User: A phenylalanine, third from the end of the chain, puts an aromatic ring in the helical site on this target, a tail assembly chaperone from Marinobacter sp. The binder is a 68-residue minibinder.

Target sequence: MTDRDEAVSNVVEGIEEEEKRERGEEQIVTLSTGVELKVSSVPKNFLYAVTSKFERPKVPTYFNEGKGREEENPDDPDYQEALDQYIVEIANASNNVVLLRGTQIERIPEGFPGPDSKEWIEEMEALDLPMINNSRVRYLAWVKGMAAPLDEDITLLMEEIGRLTGVTEADVADAVDRFQR

Starting binder: SSILSKLIRALFQVLGPDEAKEIIDEVEKSGPSSSEEIFKEIIKILRKRGSPSDVAIALITFPYRLSL

A model of the two together, with the target as the first chain:
């Protein structure tokens, strides 16, 4: 490949990325650390697949002597706790999918360790964190622990990825107005 | 409130506009008087529907239960 061919390819790539940004297909999010992530939509099928990995608790039953039959008891406190724990598991898995499929590094501030930096890998080893040999696990751990350490960082990422999935703010505002006025 | 906006946005994100509006209609019929009652009604409806609504519950509640 000649230098001229490479330069043309770089210009075309830059034009394509700017056109995506103008269409609202990608957005840059600046986190509290100064790390900038490029965010994009996540296909709903990846999110829905998460539920297949966990077993939803079954509603317990009791014998209703007044009616002479078995009835469901969804207010059972053990069931409610199991359901809450199941939802926590779904939430963690869903957030991992959103972060892995919906974010990519745009820019890391000068002097800030990246997900593949020796400094970050040594910190993961010192903390006895698993899966440092898997680049996707390293990235995920790095986002959660280093790039986006505040709850507000994660919330910002989830909101912006959601905007890119085709949610209209007009629909949201209309729905909110129906409940408040 | 910003909490209600975030809740409703998550509904649209996960379920799409048609199903999200259906749920909002159902909640409105129950006549909730506060954002907390709206939240509780939405979660109640989603729990009855199962997957994929479990994903919607998870995404809606996760930012507000960040002490996981």

What do we know about the pair?

Expert: The starting binder has no reliable placement on the target. All structures and binding changes here come from computation, not measurement. Each round makes substitutions in the parent sequence, the best binder so far.

User: What do S5G and R9H do in the binder's first helix?

Expert: Computed binding stays about level, and the parent sequence stands. Neither version has a dependable pose, so there are no contacts to compare.

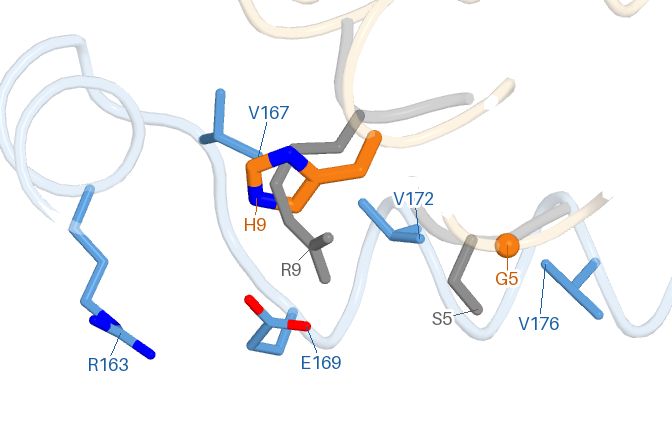
R9H and S5G near target R163, V167, E169, V172 and V176, with old side chains gray, new ones orange and target residues blue. Throughout, dashed lines are the polar contacts of just the one model drawn; only those that persist from model to model count as bonds in the text.

User: And S5W and L15Y in helix 1, with L66I in helix 4?

Expert: Predicted affinity hardly moves, so none is kept. Even with the added aromatic bulk, the binder's position remains uncertain.

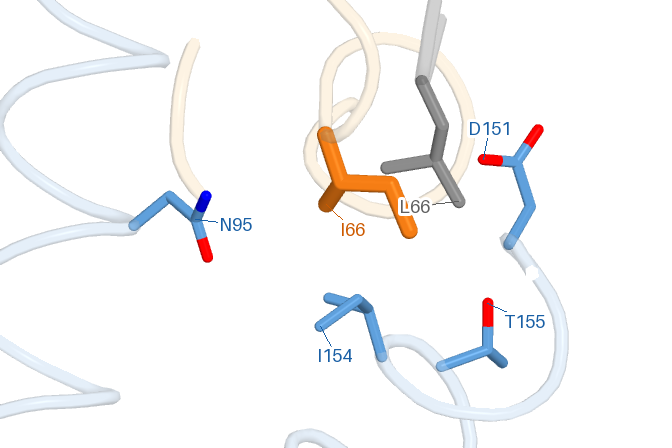
L66I near target N95, D151, I154 and T155, with the old binder laid onto the new pose.

User: What about E28W in helix 2 and L59Q in helix 4?

Expert: The pair is expected to enhance affinity, and both enter the parent sequence. A defined pose emerges: W28 lies against target R178 and F179, while Q59 hydrogen-bonds to target S94 and N95. An indole suits aromatic and arginine neighbours, and an amide suits polar ones, but either substitution could be responsible.

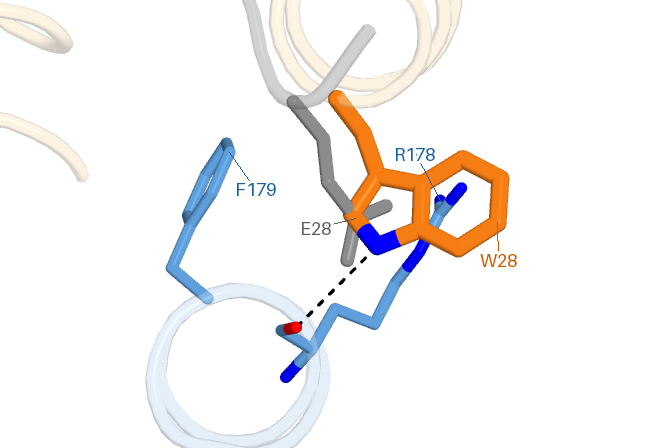
E28W beside target R178 and F179.

User: How do I8N in helix 1 and A58Y in helix 4 fare?

Expert: Computed binding drops sharply, and both are discarded. In the parent, I8 rests on target V172, A175, V176 and F179, and A58 on target I90 and A91. The variant cannot be placed reliably. Asparagine is probably too polar for the first patch, or tyrosine too large for the second.

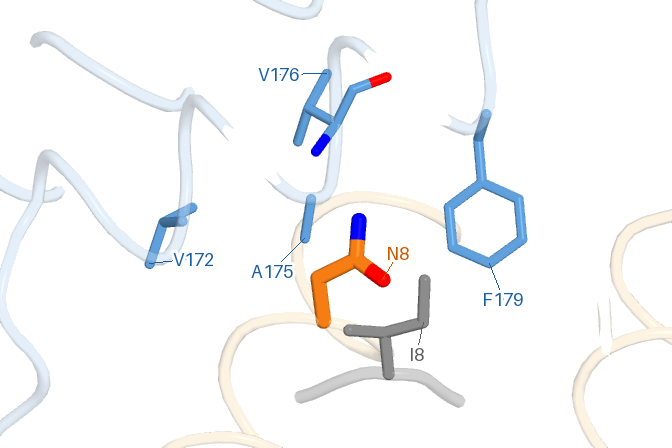
I8N among target V172, A175, V176 and F179.

User: Next are F12I in helix 1 and I38L in helix 3.

Expert: This is a poorer predicted binder, so the parent stays. Before, F12 touches target V167 and D171, and I38 touches target F179; afterwards the pose is uncertain. Both replacements are hydrophobic, which suggests that shape matters at one or both positions.

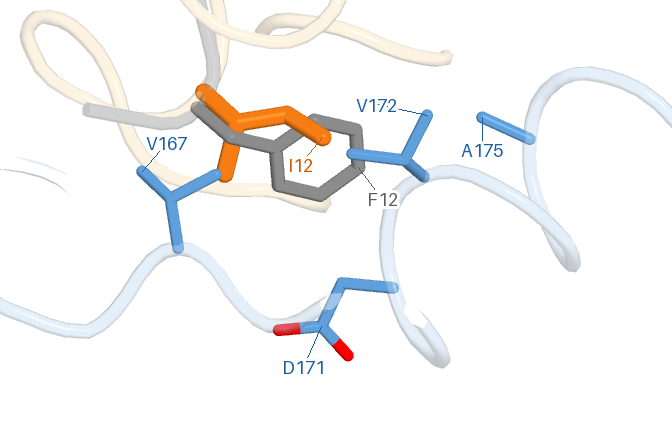
F12I near target V167, D171, V172 and A175.

User: What happens with D25K in helix 2 and Y64F in helix 4?

Expert: Predicted binding is essentially unchanged, and neither is adopted. D25 has a salt bridge to target R178 that lysine cannot make. Without its hydroxyl, binder residue 64 shifts from target T155 and M158 to I154 and M158. The bridge may be dispensable, or the effects may cancel.

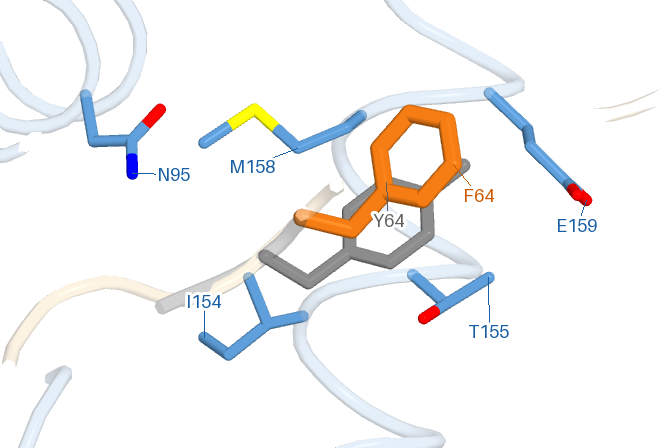
Y64F near target N95, I154, T155, M158 and E159.

User: And I23V in helix 2 with R65N in helix 4?

Expert: The variant is predicted to bind better and becomes the parent sequence. Binder residue 23 makes no lasting target contact in either form, and residue 65 keeps its backbone hydrogen bond to target N95. Some packing by binder I8 and D54 even disappears, so the contacts do not explain the gain.

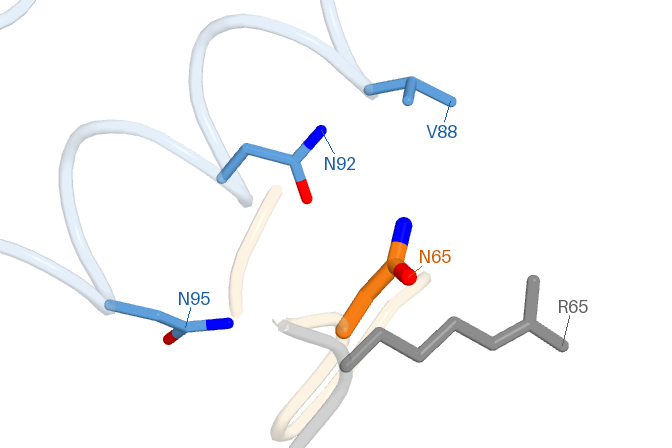
R65N near target V88, N92 and N95.

User: What about I38L together with A58S?

Expert: They are expected to reduce affinity and are dropped. L38 still meets target F179, and S58 adds target I87 to the I90 and A91 that alanine touches. A hydroxyl may be unwelcome on that nonpolar surface, though I38L could equally be the cause.

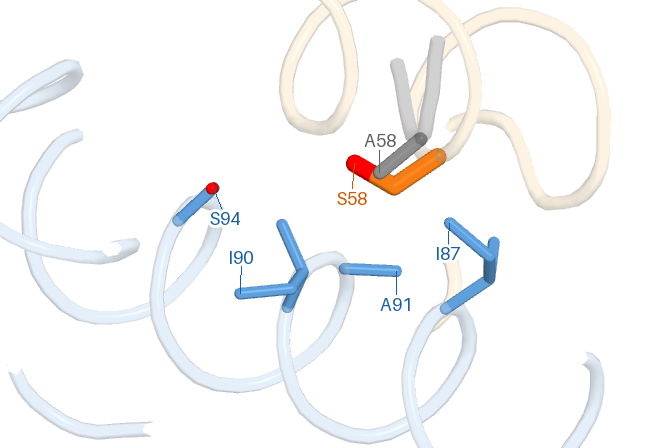
A58S near target I87, I90, A91 and S94.

User: How does helix 4 take P52E, V55L and T61S?

Expert: Computed binding goes up, and all three are carried forward. Binder residue 52 gives up its contact with target Y48, while residue 55 moves from target L47 and I90 to L47, Y48 and T51. Residue 61 stays clear of the target. Binder V14 also gains a backbone hydrogen bond to target K44. Leucine's longer reach plausibly helps, but it is not tested alone.

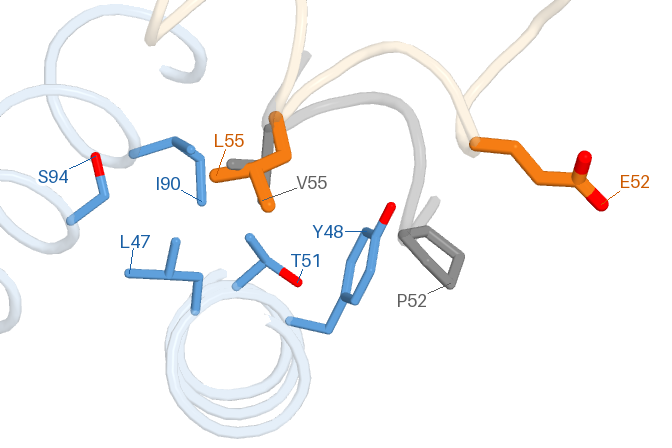
V55L and P52E near target L47, Y48, T51, I90 and S94.

User: What of V14L in helix 1 and S33K in the loop after helix 2?

Expert: The result is a much poorer predicted binder, and the parent is retained. L14 only grazes target K44, whose backbone hydrogen bond passes to binder Q13. Residue 33 has no stable target contact either way, but neighbouring P32 leaves target F179. These small shifts do not clearly account for so large a loss.

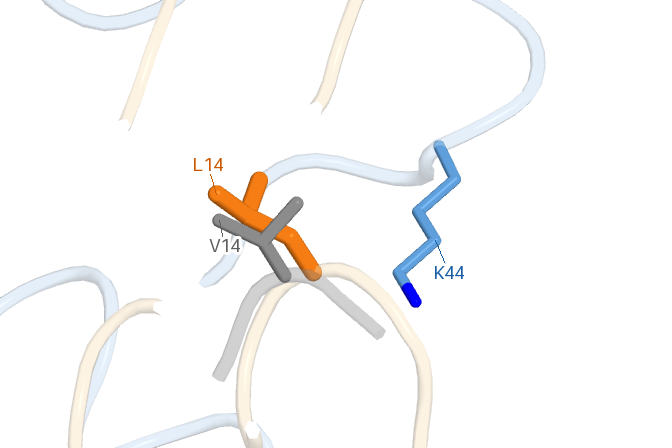
V14L beside target K44.

User: And S33K paired with P17K in helix 2?

Expert: This variant is predicted to bind worse and is set aside. P17 only brushes target D171, whereas K17 lies against it and forms a salt bridge. K33 skims target F179, and binder P32 again loses that ring. S33K may disturb the loop, since both variants carrying it share this loss.

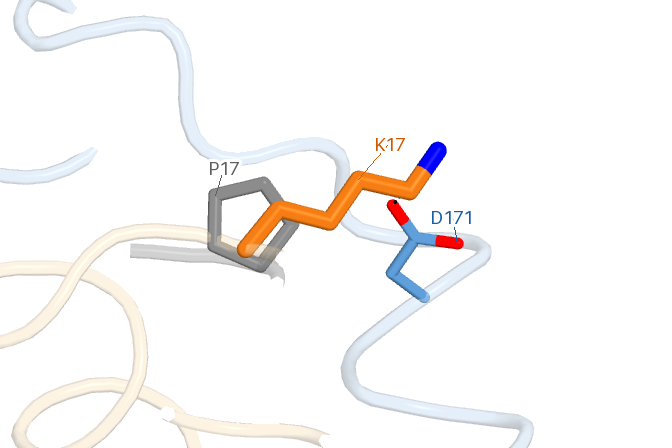
P17K beside target D171.

User: What do V14L, I38V and, in helix 4, S51P do together?

Expert: Computed binding goes down, leaving the parent in place. L14 again lacks the hydrogen bond to target K44, making only glancing contact with it and Y48. V38 keeps target F179, and P51 keeps target R56. The recurring loss makes V14L a suspect, though never an isolated one.

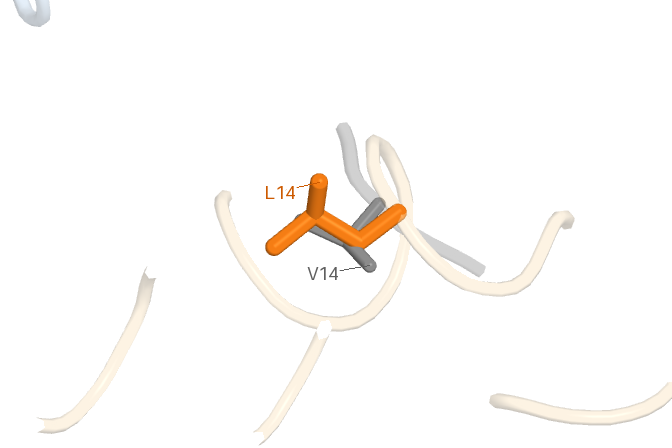
V14L, with no target residue close enough to be drawn.

User: Next come K6R in helix 1, L55Y in helix 4 and L68A at the C-terminus.

Expert: The set is expected to reduce affinity and is not kept. Binder residue 6 moves from target E159 to T155. Y55 retains target L47 and Y48 but loses T51, so a rigid ring may fit less well than leucine. Residue 68 has no persistent target contact before or after.

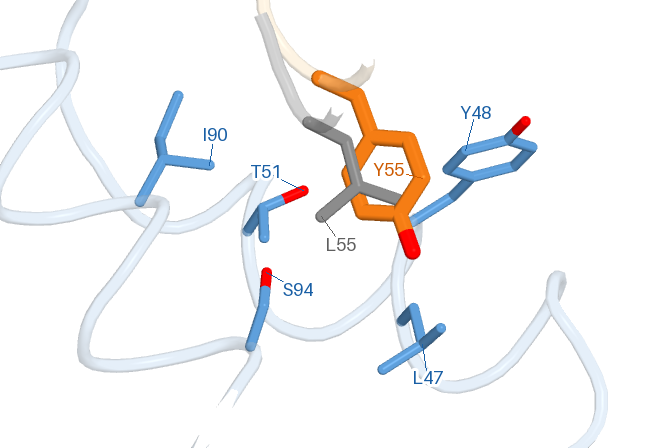
L55Y near target L47, Y48, T51, I90 and S94.

User: How about R9K and W28R?

Expert: They give a poorer predicted binder, so the parent continues. K9 preserves the salt bridge to target E169 and the contact with V172. R28, like tryptophan, lies on target R178 and F179 and hydrogen-bonds to the R178 backbone. However, binder I24 and P32 lose packing, and placing a positive charge beside R178 may be costly.

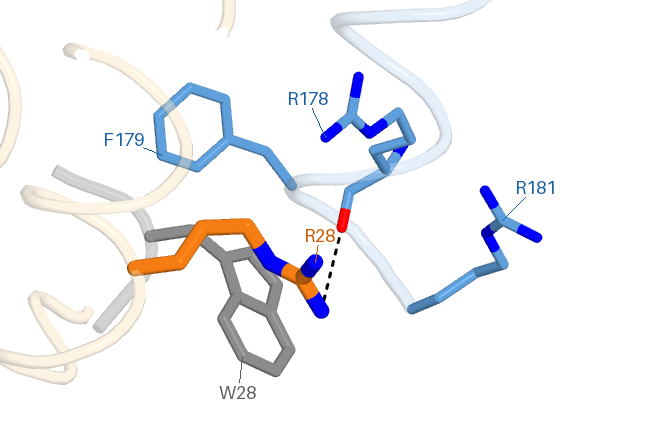
W28R near target R178, F179 and R181.

User: And Q13I in helix 1 with P63L in helix 4?

Expert: This is a better predicted binder and the new parent sequence. I13 keeps glutamine's contacts with target G162 and V167 and adds E159. P63 scarcely reaches target T155, whereas L63 settles on M158. Binder R9 also gains contact with target E159, though it nears the like-charged R163. Extra nonpolar packing is a likely reason, and removing proline may also steady the helix.

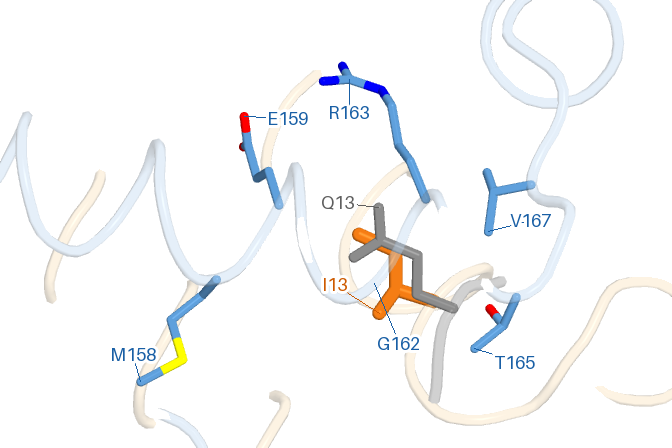
Q13I near target M158, E159, G162, R163, T165 and V167.

User: What do D54L and F62L do in helix 4?

Expert: The variant is predicted to bind far worse, and both are rejected. D54 forms a salt bridge with target R56 and touches Y86 and I87; leucine touches R56, L83 and Y86 but cannot pair charges. F62 spans target N95, I154 and M158, while L62 hardly reaches N95. Binder R9 also loses its bridge to target E159. Either substitution could explain the fall.

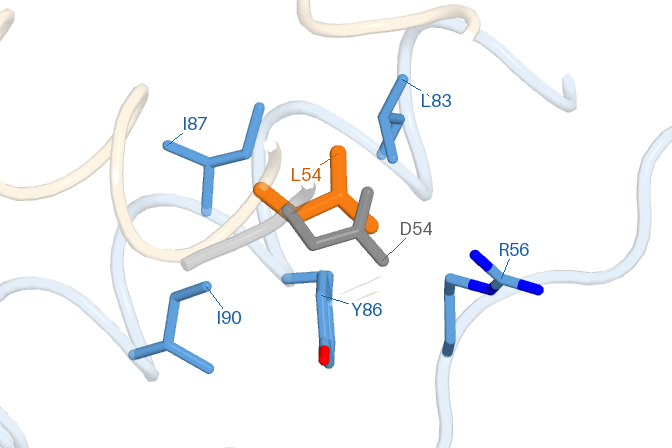
D54L near target R56, L83, Y86, I87 and I90.

User: What about F12E with I38L?

Expert: Computed binding falls, and the parent stays. F12 covers target V167, D171 and V172, but E12 holds none of them. L38 loses target F179, and binder I8 loses V172 and F179. Glutamate probably suits neither the valines nor the acidic D171, although I38L again clouds the attribution.

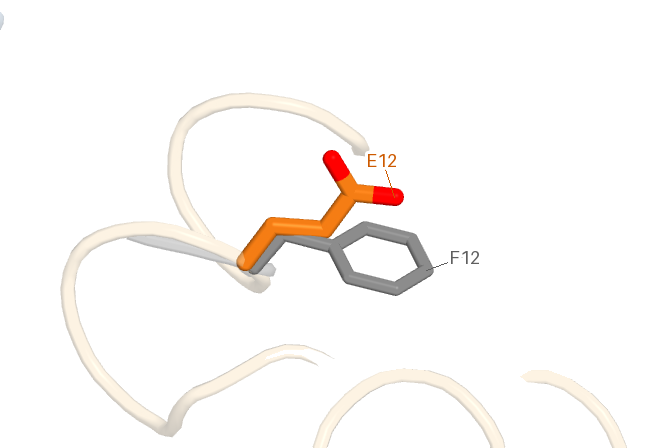
F12E with the old binder laid onto the new pose and no target residue close enough to be drawn.

User: And I24V with W28D in helix 2?

Expert: Predicted affinity is about the same, so the parent is unchanged. V24 keeps isoleucine's contacts with target A175 and F179. D28 still touches target R178 and F179, trading the hydrogen bond to the R178 backbone for a salt bridge. Charge pairing may compensate for the missing ring, so tryptophan does not appear essential.

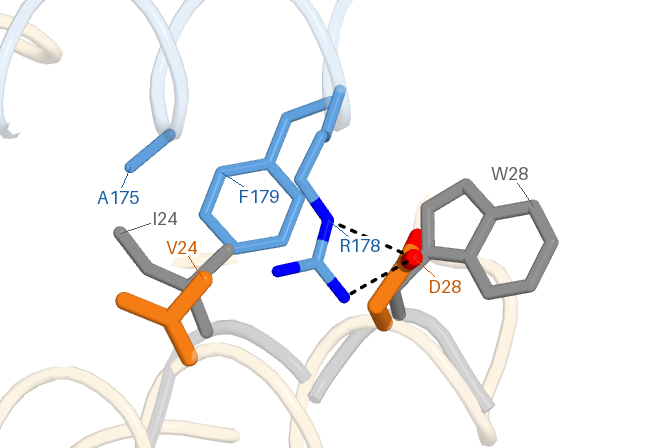
W28D and I24V near target A175, R178 and F179.

User: Which design comes out best, and what does this target want?

Expert: The design from round 15 leads, with a confident modelled interface and far better predicted binding than the start. It carries Q13I, I23V, E28W, P52E, V55L, L59Q, T61S, P63L and R65N.

Final binder: SSILSKLIRALFIVLGPDEAKEVIDEVWKSGPSSSEEIFKEIIKILRKRGSESDLAIAQISFLYNLSL

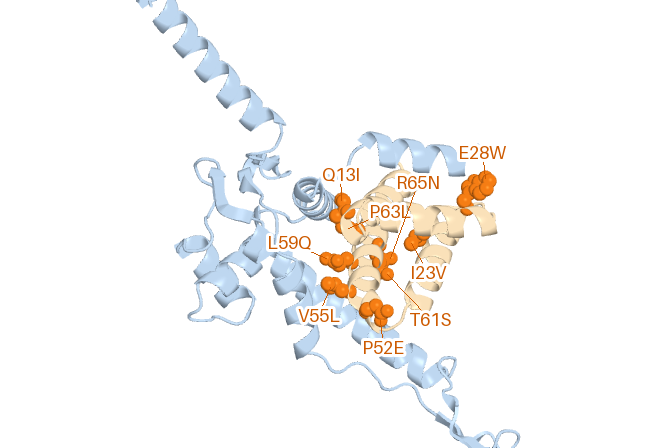
The final complex, with the target pale blue, the binder pale orange and side chains that differ from the start as orange spheres.

Expert: The predictions favor nonpolar cover for the target's C-terminal helix. Binder I8, I24, W28, P32 and I38 surround target F179, while F12 and I13 cover target V167. Position 28 also tolerates aspartate beside target R178.

Along binder helix 4, they favor leucine at 55 against target L47 and Y48, a small alanine at 58 against I90 and A91, and F62 and L63 against M158. Complementary charges accompany this packing: binder D54 pairs with target R56, and binder R9 with target E159 and E169.

Since substitutions always come in groups, the cautions are inferences. The predictions argue against polar residues at binder 8, 12 and 58, tyrosine at 55 or 58, leucine at 14 or 38, positive charge at 28 or 33, and giving up the acid at 54 together with the ring at 62.